# Designing a minibinder against a DUF433 domain-containing protein

The target is a DUF433 domain-containing protein, or possibly one domain of it.

Target sequence: MKAEKLLERITLDPNVMAGKPVIRGTRLTVQYILGLLAHGASVEEILEEYKGLTREDIRACLLFATESLEDTTFMPLTAEAC

Starting binder sequence: SEWRTATLKETTEDENGNKITGTITIFYTKDAILIENSLSIDEGISEEDLAKFLLNMMKLKELLIAKVIEYLKNQ

Computed backbone of the complex, before any changes:
């Protein structure tokens, strides 16, 4: 239940950031948040900069990326017939 | 069509011996690409190290897909 509820904080909407995964209600992408962490920002520093966010939002970004790298994706490449 | 395979594996280790291992395997033909990802994360990995690894893997995945697509265009 915790993991499933946490992932509800991430949305995939083609009209928001070209369909990139974002924190719900924002334009902050999962990749952007991970980039802040990767460059040494603490969770506390991120929450101070983005006062509308919660620790759960940051955890959701990490969980979403983790699960995206534990899945299987199928991409059809068939071109339209002329 | 006959499927081909491209695989990429990355491992990182922190100062305490905790590891992250990620594997990206792409099965492909001119009609489709199937991507299988796996990830193993030891307990004790910091959020900073996890974020670094995840971003690197997402970038490598994009590059590997692009490489496969380039190969398929030249067939």
């Amino acid at each position: 239940m915790k993991a499933e509820k946490l992932l509800e904080r991430i949305t995939l909407d083609p009209n928001v950031m070209a369909g990139k995964p974002v924190i719900r209600g924002t334009r902050l992408t999962v990749q952007y948040i991970l980039g802040l962490l990767a460059h040494g920002a603490s969770v506390e520093e991120i929450l101070e900069e983005y006062k509308g966010l919660t620790r759960e939002d940051i955890r959701a970004c990490l969980l979403f990326a983790t699960e995206s790298l534990e899945d299987t994706t199928f991409m059809p490449l068939t071109a339209e017939a002329c | 069509s006959e499927w081909r395979t491209a695989t990429l594996k990355e491992t990182t280790e922190d100062e305490n011996g905790n590891k992250i291992t990620g594997t990206i395997t792409i099965f492909y033909t001119k009609d489709a690409i199937l991507i299988e990802n796996s990830l193993s994360i030891d307990e004790g990995i910091s959020e900073e190290d996890l974020a670094k690894f995840l971003l690197n893997m997402m970038k490598l995945k994009e590059l590997l897909i692009a490489k496969v697509i380039e190969y398929l265009k030249n067939q």

Every structure and binding outcome described here comes from prediction, and none from measurement.

## The binder's first helix

The first mutant, E48K, reverses the charge of a residue in binder helix 1 that lies against target A38 and G40. It shows no change in predicted affinity, so the starting design remains the current lead. The lysine keeps both contacts, and binder L54 now also meets target L69. The sign of the charge seems to matter little, perhaps because both residues make contact through their long aliphatic stems.

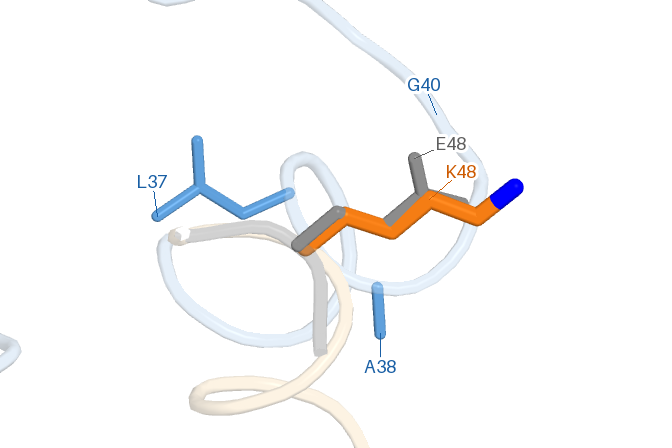
E48K beside target L37, A38 and G40, with the old side chain in gray, the new one in orange and target residues in blue. Here and below, any dashes link polar atoms that lie close in one sampled model; a bond that most other predictions lack is treated as absent in the text.

E48D keeps the charge but shortens the side chain that reaches target A38 and G40. After this change, the binder is expected to lose a great deal of affinity relative to the current lead. Aspartate only grazes target L37, A38 and A41, and binder A51 loses its contact with target A38. Since lysine is tolerated, the likely fault is a stem too short to cover the surface.

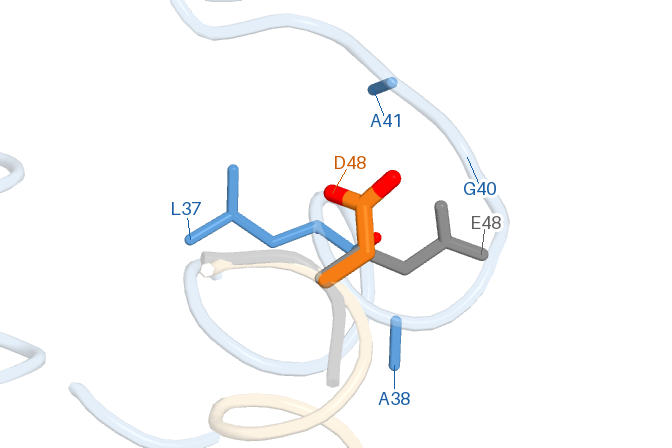
E48D with target L37, A38, G40 and A41.

Further along the helix is M58L, where the methionine rests on target Q31. The change makes no real difference to modelled binding and is not kept. Leucine touches target L69 instead, and one contact apparently compensates for the other.

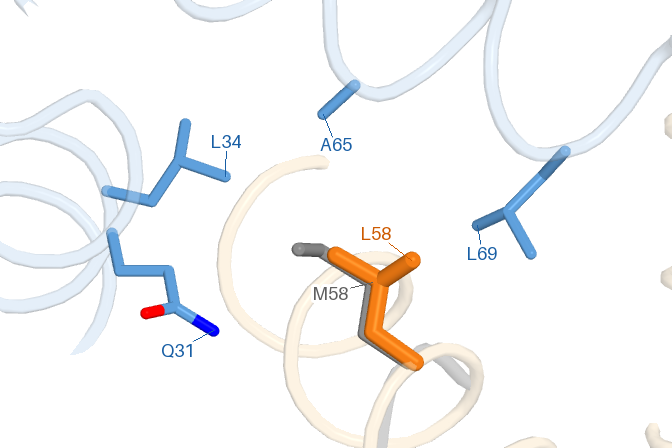
M58L among target Q31, L34, A65 and L69.

## The paired strand and its end

I35L falls in binder strand 3, where I35 forms a backbone hydrogen bond with target T73. This mutant shows essentially unchanged predicted binding and is set aside. The hydrogen bond persists, and binder I65 gains a contact with target M75. A similar hydrophobic side chain seems to support the strand pairing equally well.

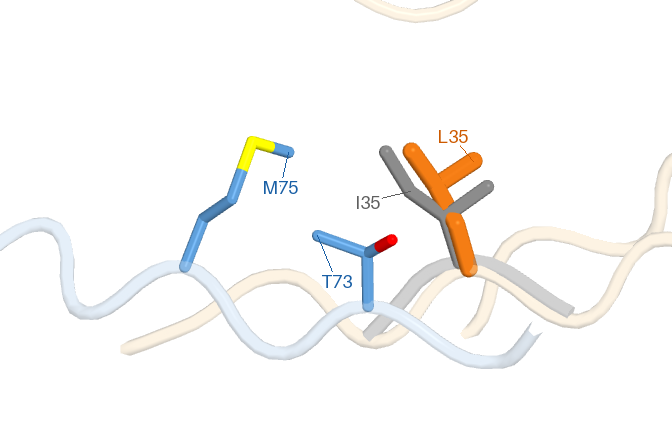
I35L next to target T73 and M75.

I35N+S38N alters two residues of this strand, whose backbones bond to target T73 and L69, respectively. Computed affinity is severely compromised, and the mutant has no reliably predicted binding position. Asparagine is polar and generally a poor strand former, so the pairing may be destabilized, but the two changes cannot be judged separately.

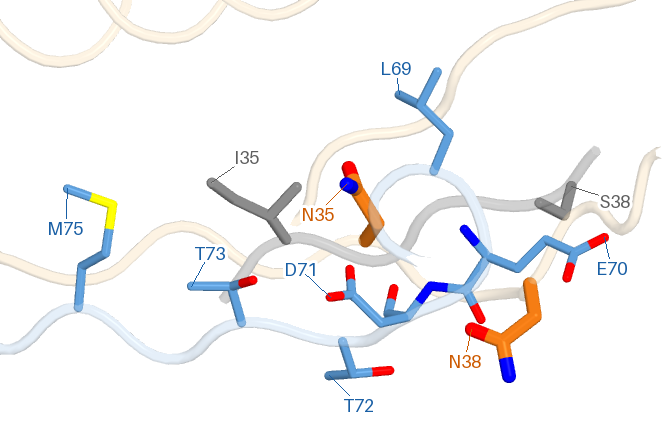
I35N+S38N laid onto the earlier design's pose, with target L69, E70, D71, T72, T73 and M75.

L39N replaces the leucine at the strand's end, which nestles against target T66, L69 and E70. Assessed against the target, it gives a large loss in predicted affinity. The side chain now hydrogen-bonds to the backbone of target L69, and its own backbone bonds to target E70, but the packing is gone. These exposed polar interactions, which compete with water, probably cannot replace a nonpolar contact.

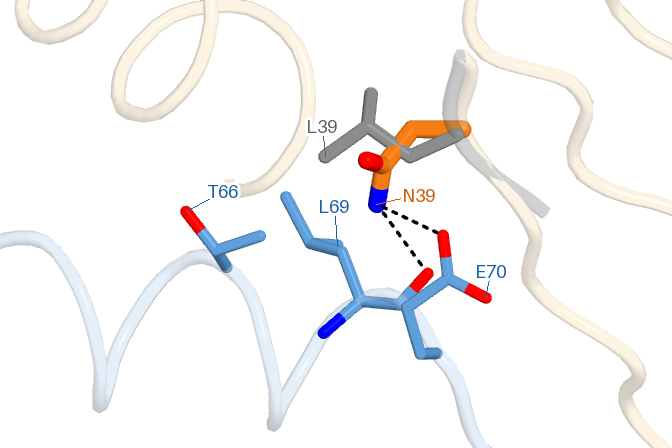
L39N beside target T66, L69 and E70.

L39F offers the same target residues, T66, L69 and E70, an aromatic ring in place of leucine. With it, the binder is expected to fall far below the current lead in affinity. The modelled complex is too uncertain to yield contacts. Hydrophobicity alone appears insufficient, and the rigid ring may be too large for the site.

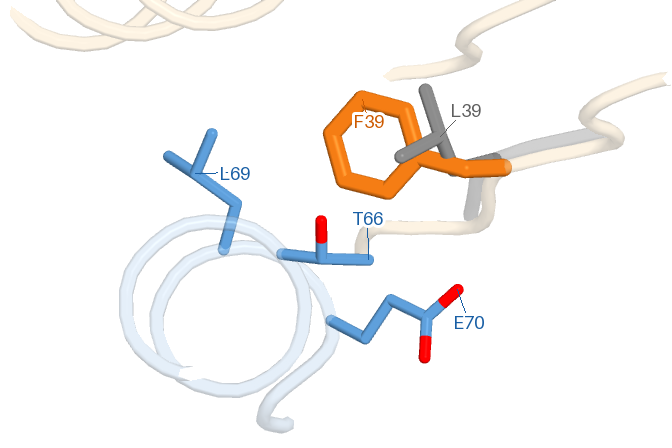
L39F with target T66, L69 and E70.

The next mutant is S38G+E48K, affecting the serine whose backbone bonds to target L69 and the glutamate lying on target A38 and G40. The pair leaves predicted binding about where it was, and neither change is retained. Both positions keep their interactions, although binder L50 parts from target L62. Because E48K is neutral alone, the serine side chain looks dispensable, as befits a contact made through the backbone.

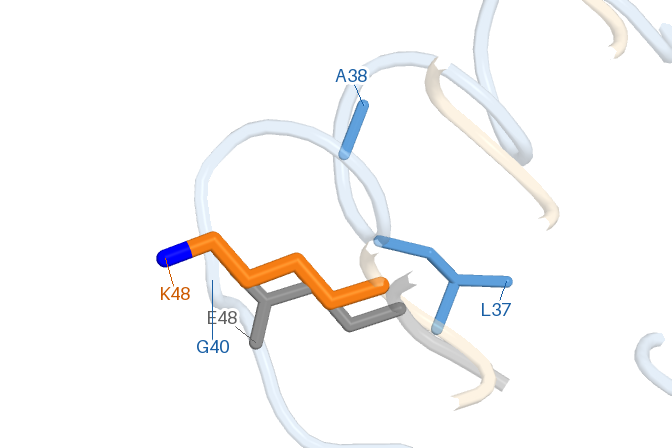
The E48K change of S38G+E48K, near target L37, A38 and G40.

L39I swaps the leucine on target T66, L69 and E70 for its isomer. The mutant shows comparable computed binding, and the current lead stands. Isoleucine retains only the contact with target L69. Together with the asparagine and phenylalanine results, this suggests that a medium-sized aliphatic group matters more than the exact set of neighbors.

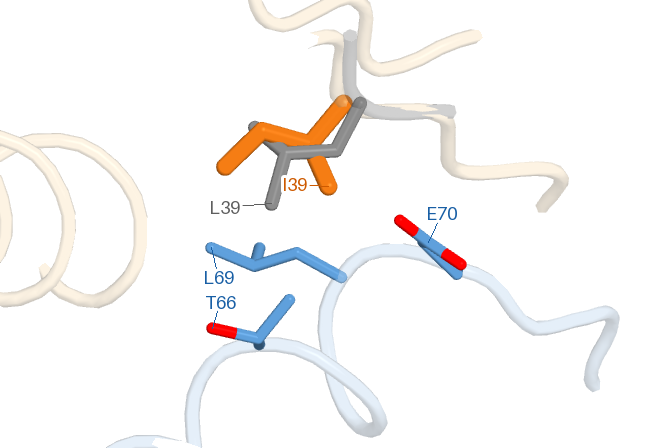
L39I against target T66, L69 and E70.

N37H changes a strand residue that touches target L69 and E70 and hydrogen-bonds to both the backbone and side chain of target D71. Predicted affinity is heavily compromised. Histidine packs against all three and keeps the bonds to the D71 backbone, but the bond to its side chain disappears, as does the backbone bond between binder S38 and target L69. The bulkier ring may distort the adjoining strand pairing.

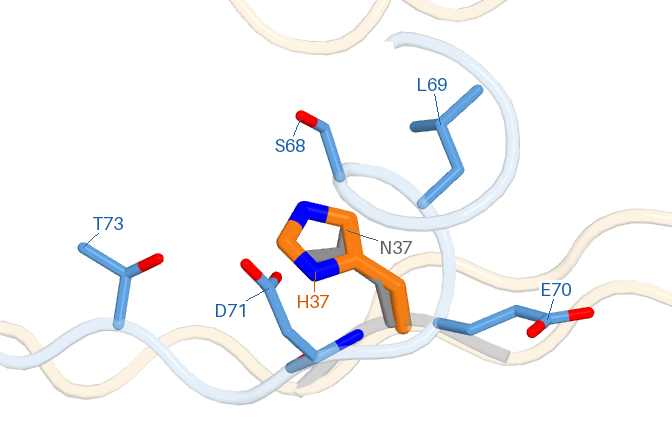
N37H near target S68, L69, E70, D71 and T73.

## The helix face and the adjoining strand

E47I replaces a glutamate in binder helix 1 that lies on target L62. This mutant gives a gain in predicted affinity and becomes the current lead. Isoleucine contacts target L37 instead, while binder L50 loses its contact with target L62. The probable benefit is that a nonpolar side chain, in place of a carboxylate that is costly to bury, now faces a patch of target leucines.

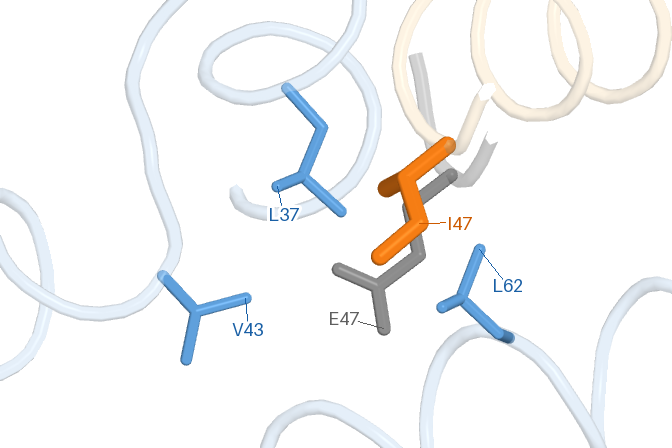
E47I among target L37, V43 and L62.

L54Q, made on this new background, alters the helix leucine that touches target A65. After the change, the binder is expected to lose affinity relative to the current lead. Glutamine packs against target A65 and L69 and hydrogen-bonds to target T66 and the backbone of L62. The richer set of contacts presumably fails to repay the cost of removing an amide from water in a largely hydrophobic site.

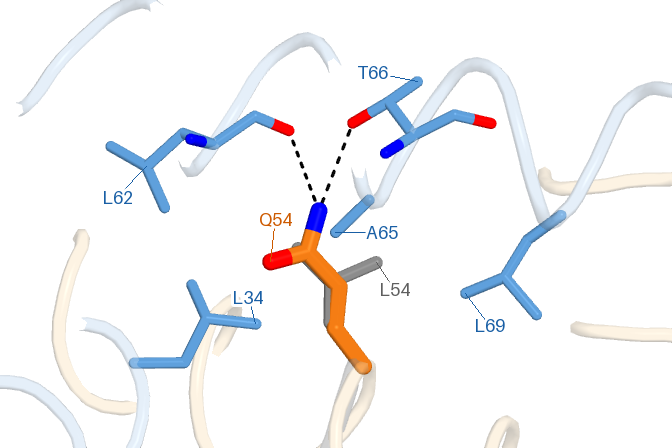
L54Q with target L34, L62, A65, T66 and L69.

I35K returns to the strand residue whose backbone pairs with target T73. It sharply weakens predicted binding, and the binder can no longer be placed on the target with confidence. With leucine tolerated and the asparagine-containing mutant also faring badly, position 35 probably needs a hydrophobic side chain, whether to cover nearby target M75 or to stabilize the binder's own fold.

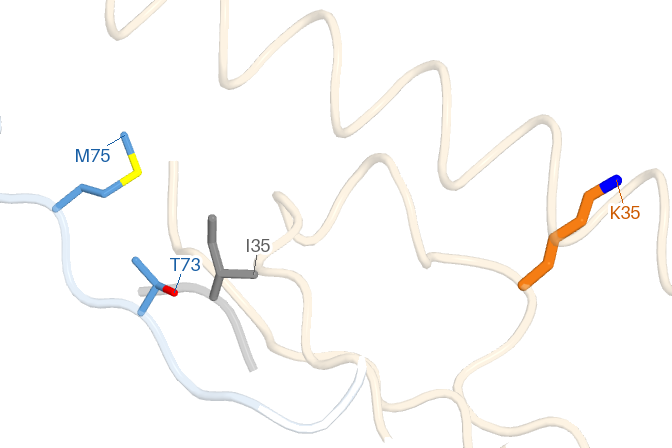
I35K laid onto the earlier design's pose, beside target T73 and M75.

A51V enlarges a helix residue that sits against target L34, L37 and A38. The mutant shows much poorer modelled binding, and no dependable arrangement of the complex emerges. Alanine probably fits where the two helices approach closely, leaving no room for a branched side chain. Valine's weaker preference for helices may add to the penalty.

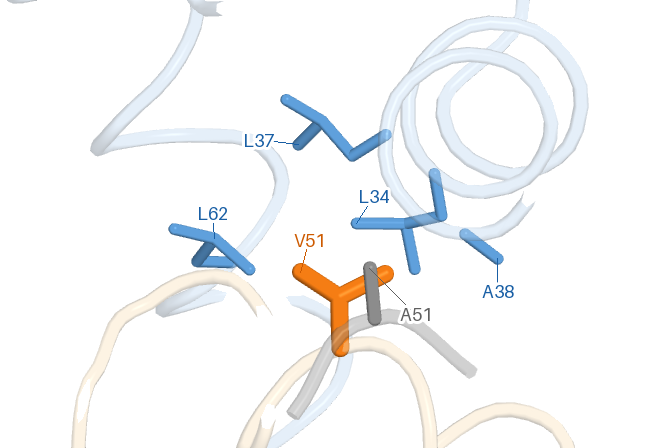
A51V facing target L34, L37, A38 and L62.

N37P+E48Q changes both the asparagine that bonds to target D71 and touches L69 and E70, and the glutamate on target A38 and G40. Predicted affinity is improved, and this mutant becomes the current lead, with E47I retained. Proline packs against target L69, E70 and D71 without hydrogen bonds. Glutamine lies on target L37 and G40 and bonds to the backbone of A41. Elsewhere, binder I35, I47 and M58 gain contacts with target T73, L62 and L69, respectively, while binder L39 loses target L69.

Proline may stiffen the strand's end, and glutamine keeps glutamate's length while adding a hydrogen-bond donor, but neither is tested alone, so the gain belongs to the pair. The bonds to target D71 appear dispensable here, which points to shape as the likelier problem with histidine.

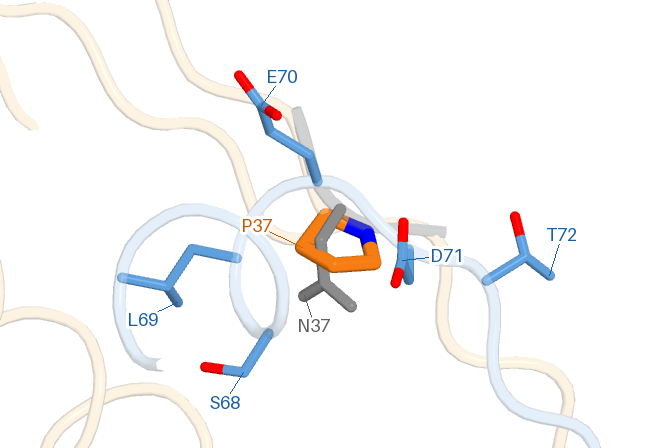
The N37P change of N37P+E48Q, with target S68, L69, E70, D71 and T72.

A51G+K52R alters the alanine that now touches target L34 and L37 and the lysine resting on target A38. Assessed against the target, it gives no appreciable change in predicted affinity and is not adopted. Glycine makes only faint contact with the two leucines, while arginine keeps the contact with target A38 and adds a hydrogen bond to its backbone. The changes may offset each other, or each may matter little.

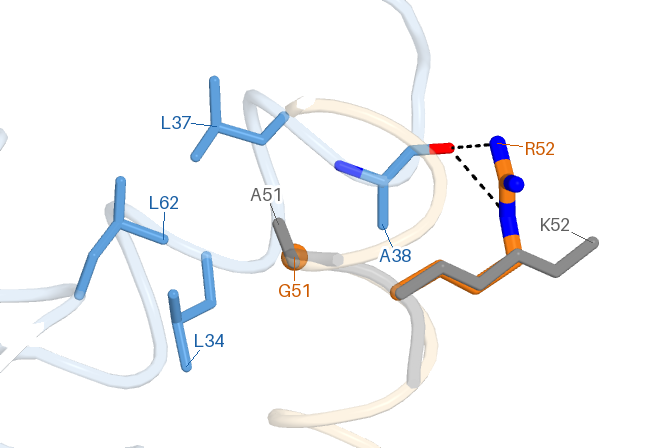
A51G+K52R near target L34, L37, A38 and L62.

## The assembled interface

The best design overall is E47I+N37P+E48Q, which has a confidently modelled interface and is predicted to bind better than the starting design.

Final binder sequence: SEWRTATLKETTEDENGNKITGTITIFYTKDAILIEPSLSIDEGISIQDLAKFLLNMMKLKELLIAKVIEYLKNQ

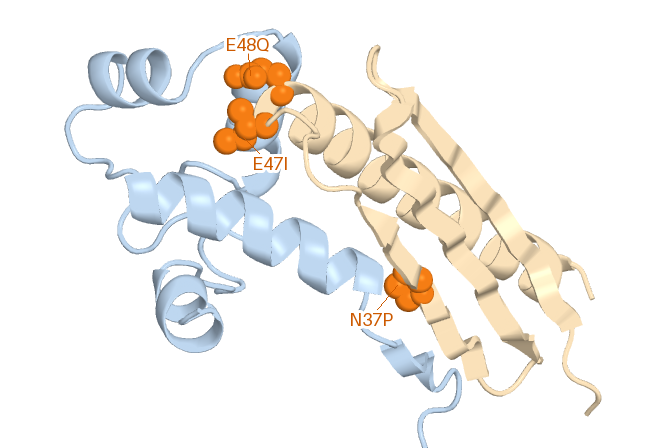
The whole final complex, with the target in pale blue, the binder in pale orange and the side chains that differ from the start as orange spheres.

## What the target asks of a binder

The predictions favor a binder that pairs a strand with the target and lays a helix across its nonpolar helical surface. The pairing runs through the backbones of binder D31, I33, I35 and S38, bonded to target L77, M75, T73 and L69. Along this strand, position 35 favors isoleucine or leucine, position 38 tolerates glycine, and position 39 favors a medium-sized aliphatic residue. Proline suits position 37, at least together with glutamine at 48.

On the binder helix, the predictions favor a hydrophobic residue at 47, facing target L37 and L62, and a long side chain at 48, where either charge is tolerated. Position 51 should stay small against target L34 and L37, and position 54 nonpolar against target A65. Methionine and leucine serve about equally at 58.

The changes to avoid, by these predictions, are lysine and probably other polar residues at 35, histidine at 37, asparagine or phenylalanine at 39, aspartate at 48, valine at 51 and glutamine at 54. New hydrogen bonds appear to be a poor trade wherever they displace a well-fitted hydrophobic side chain.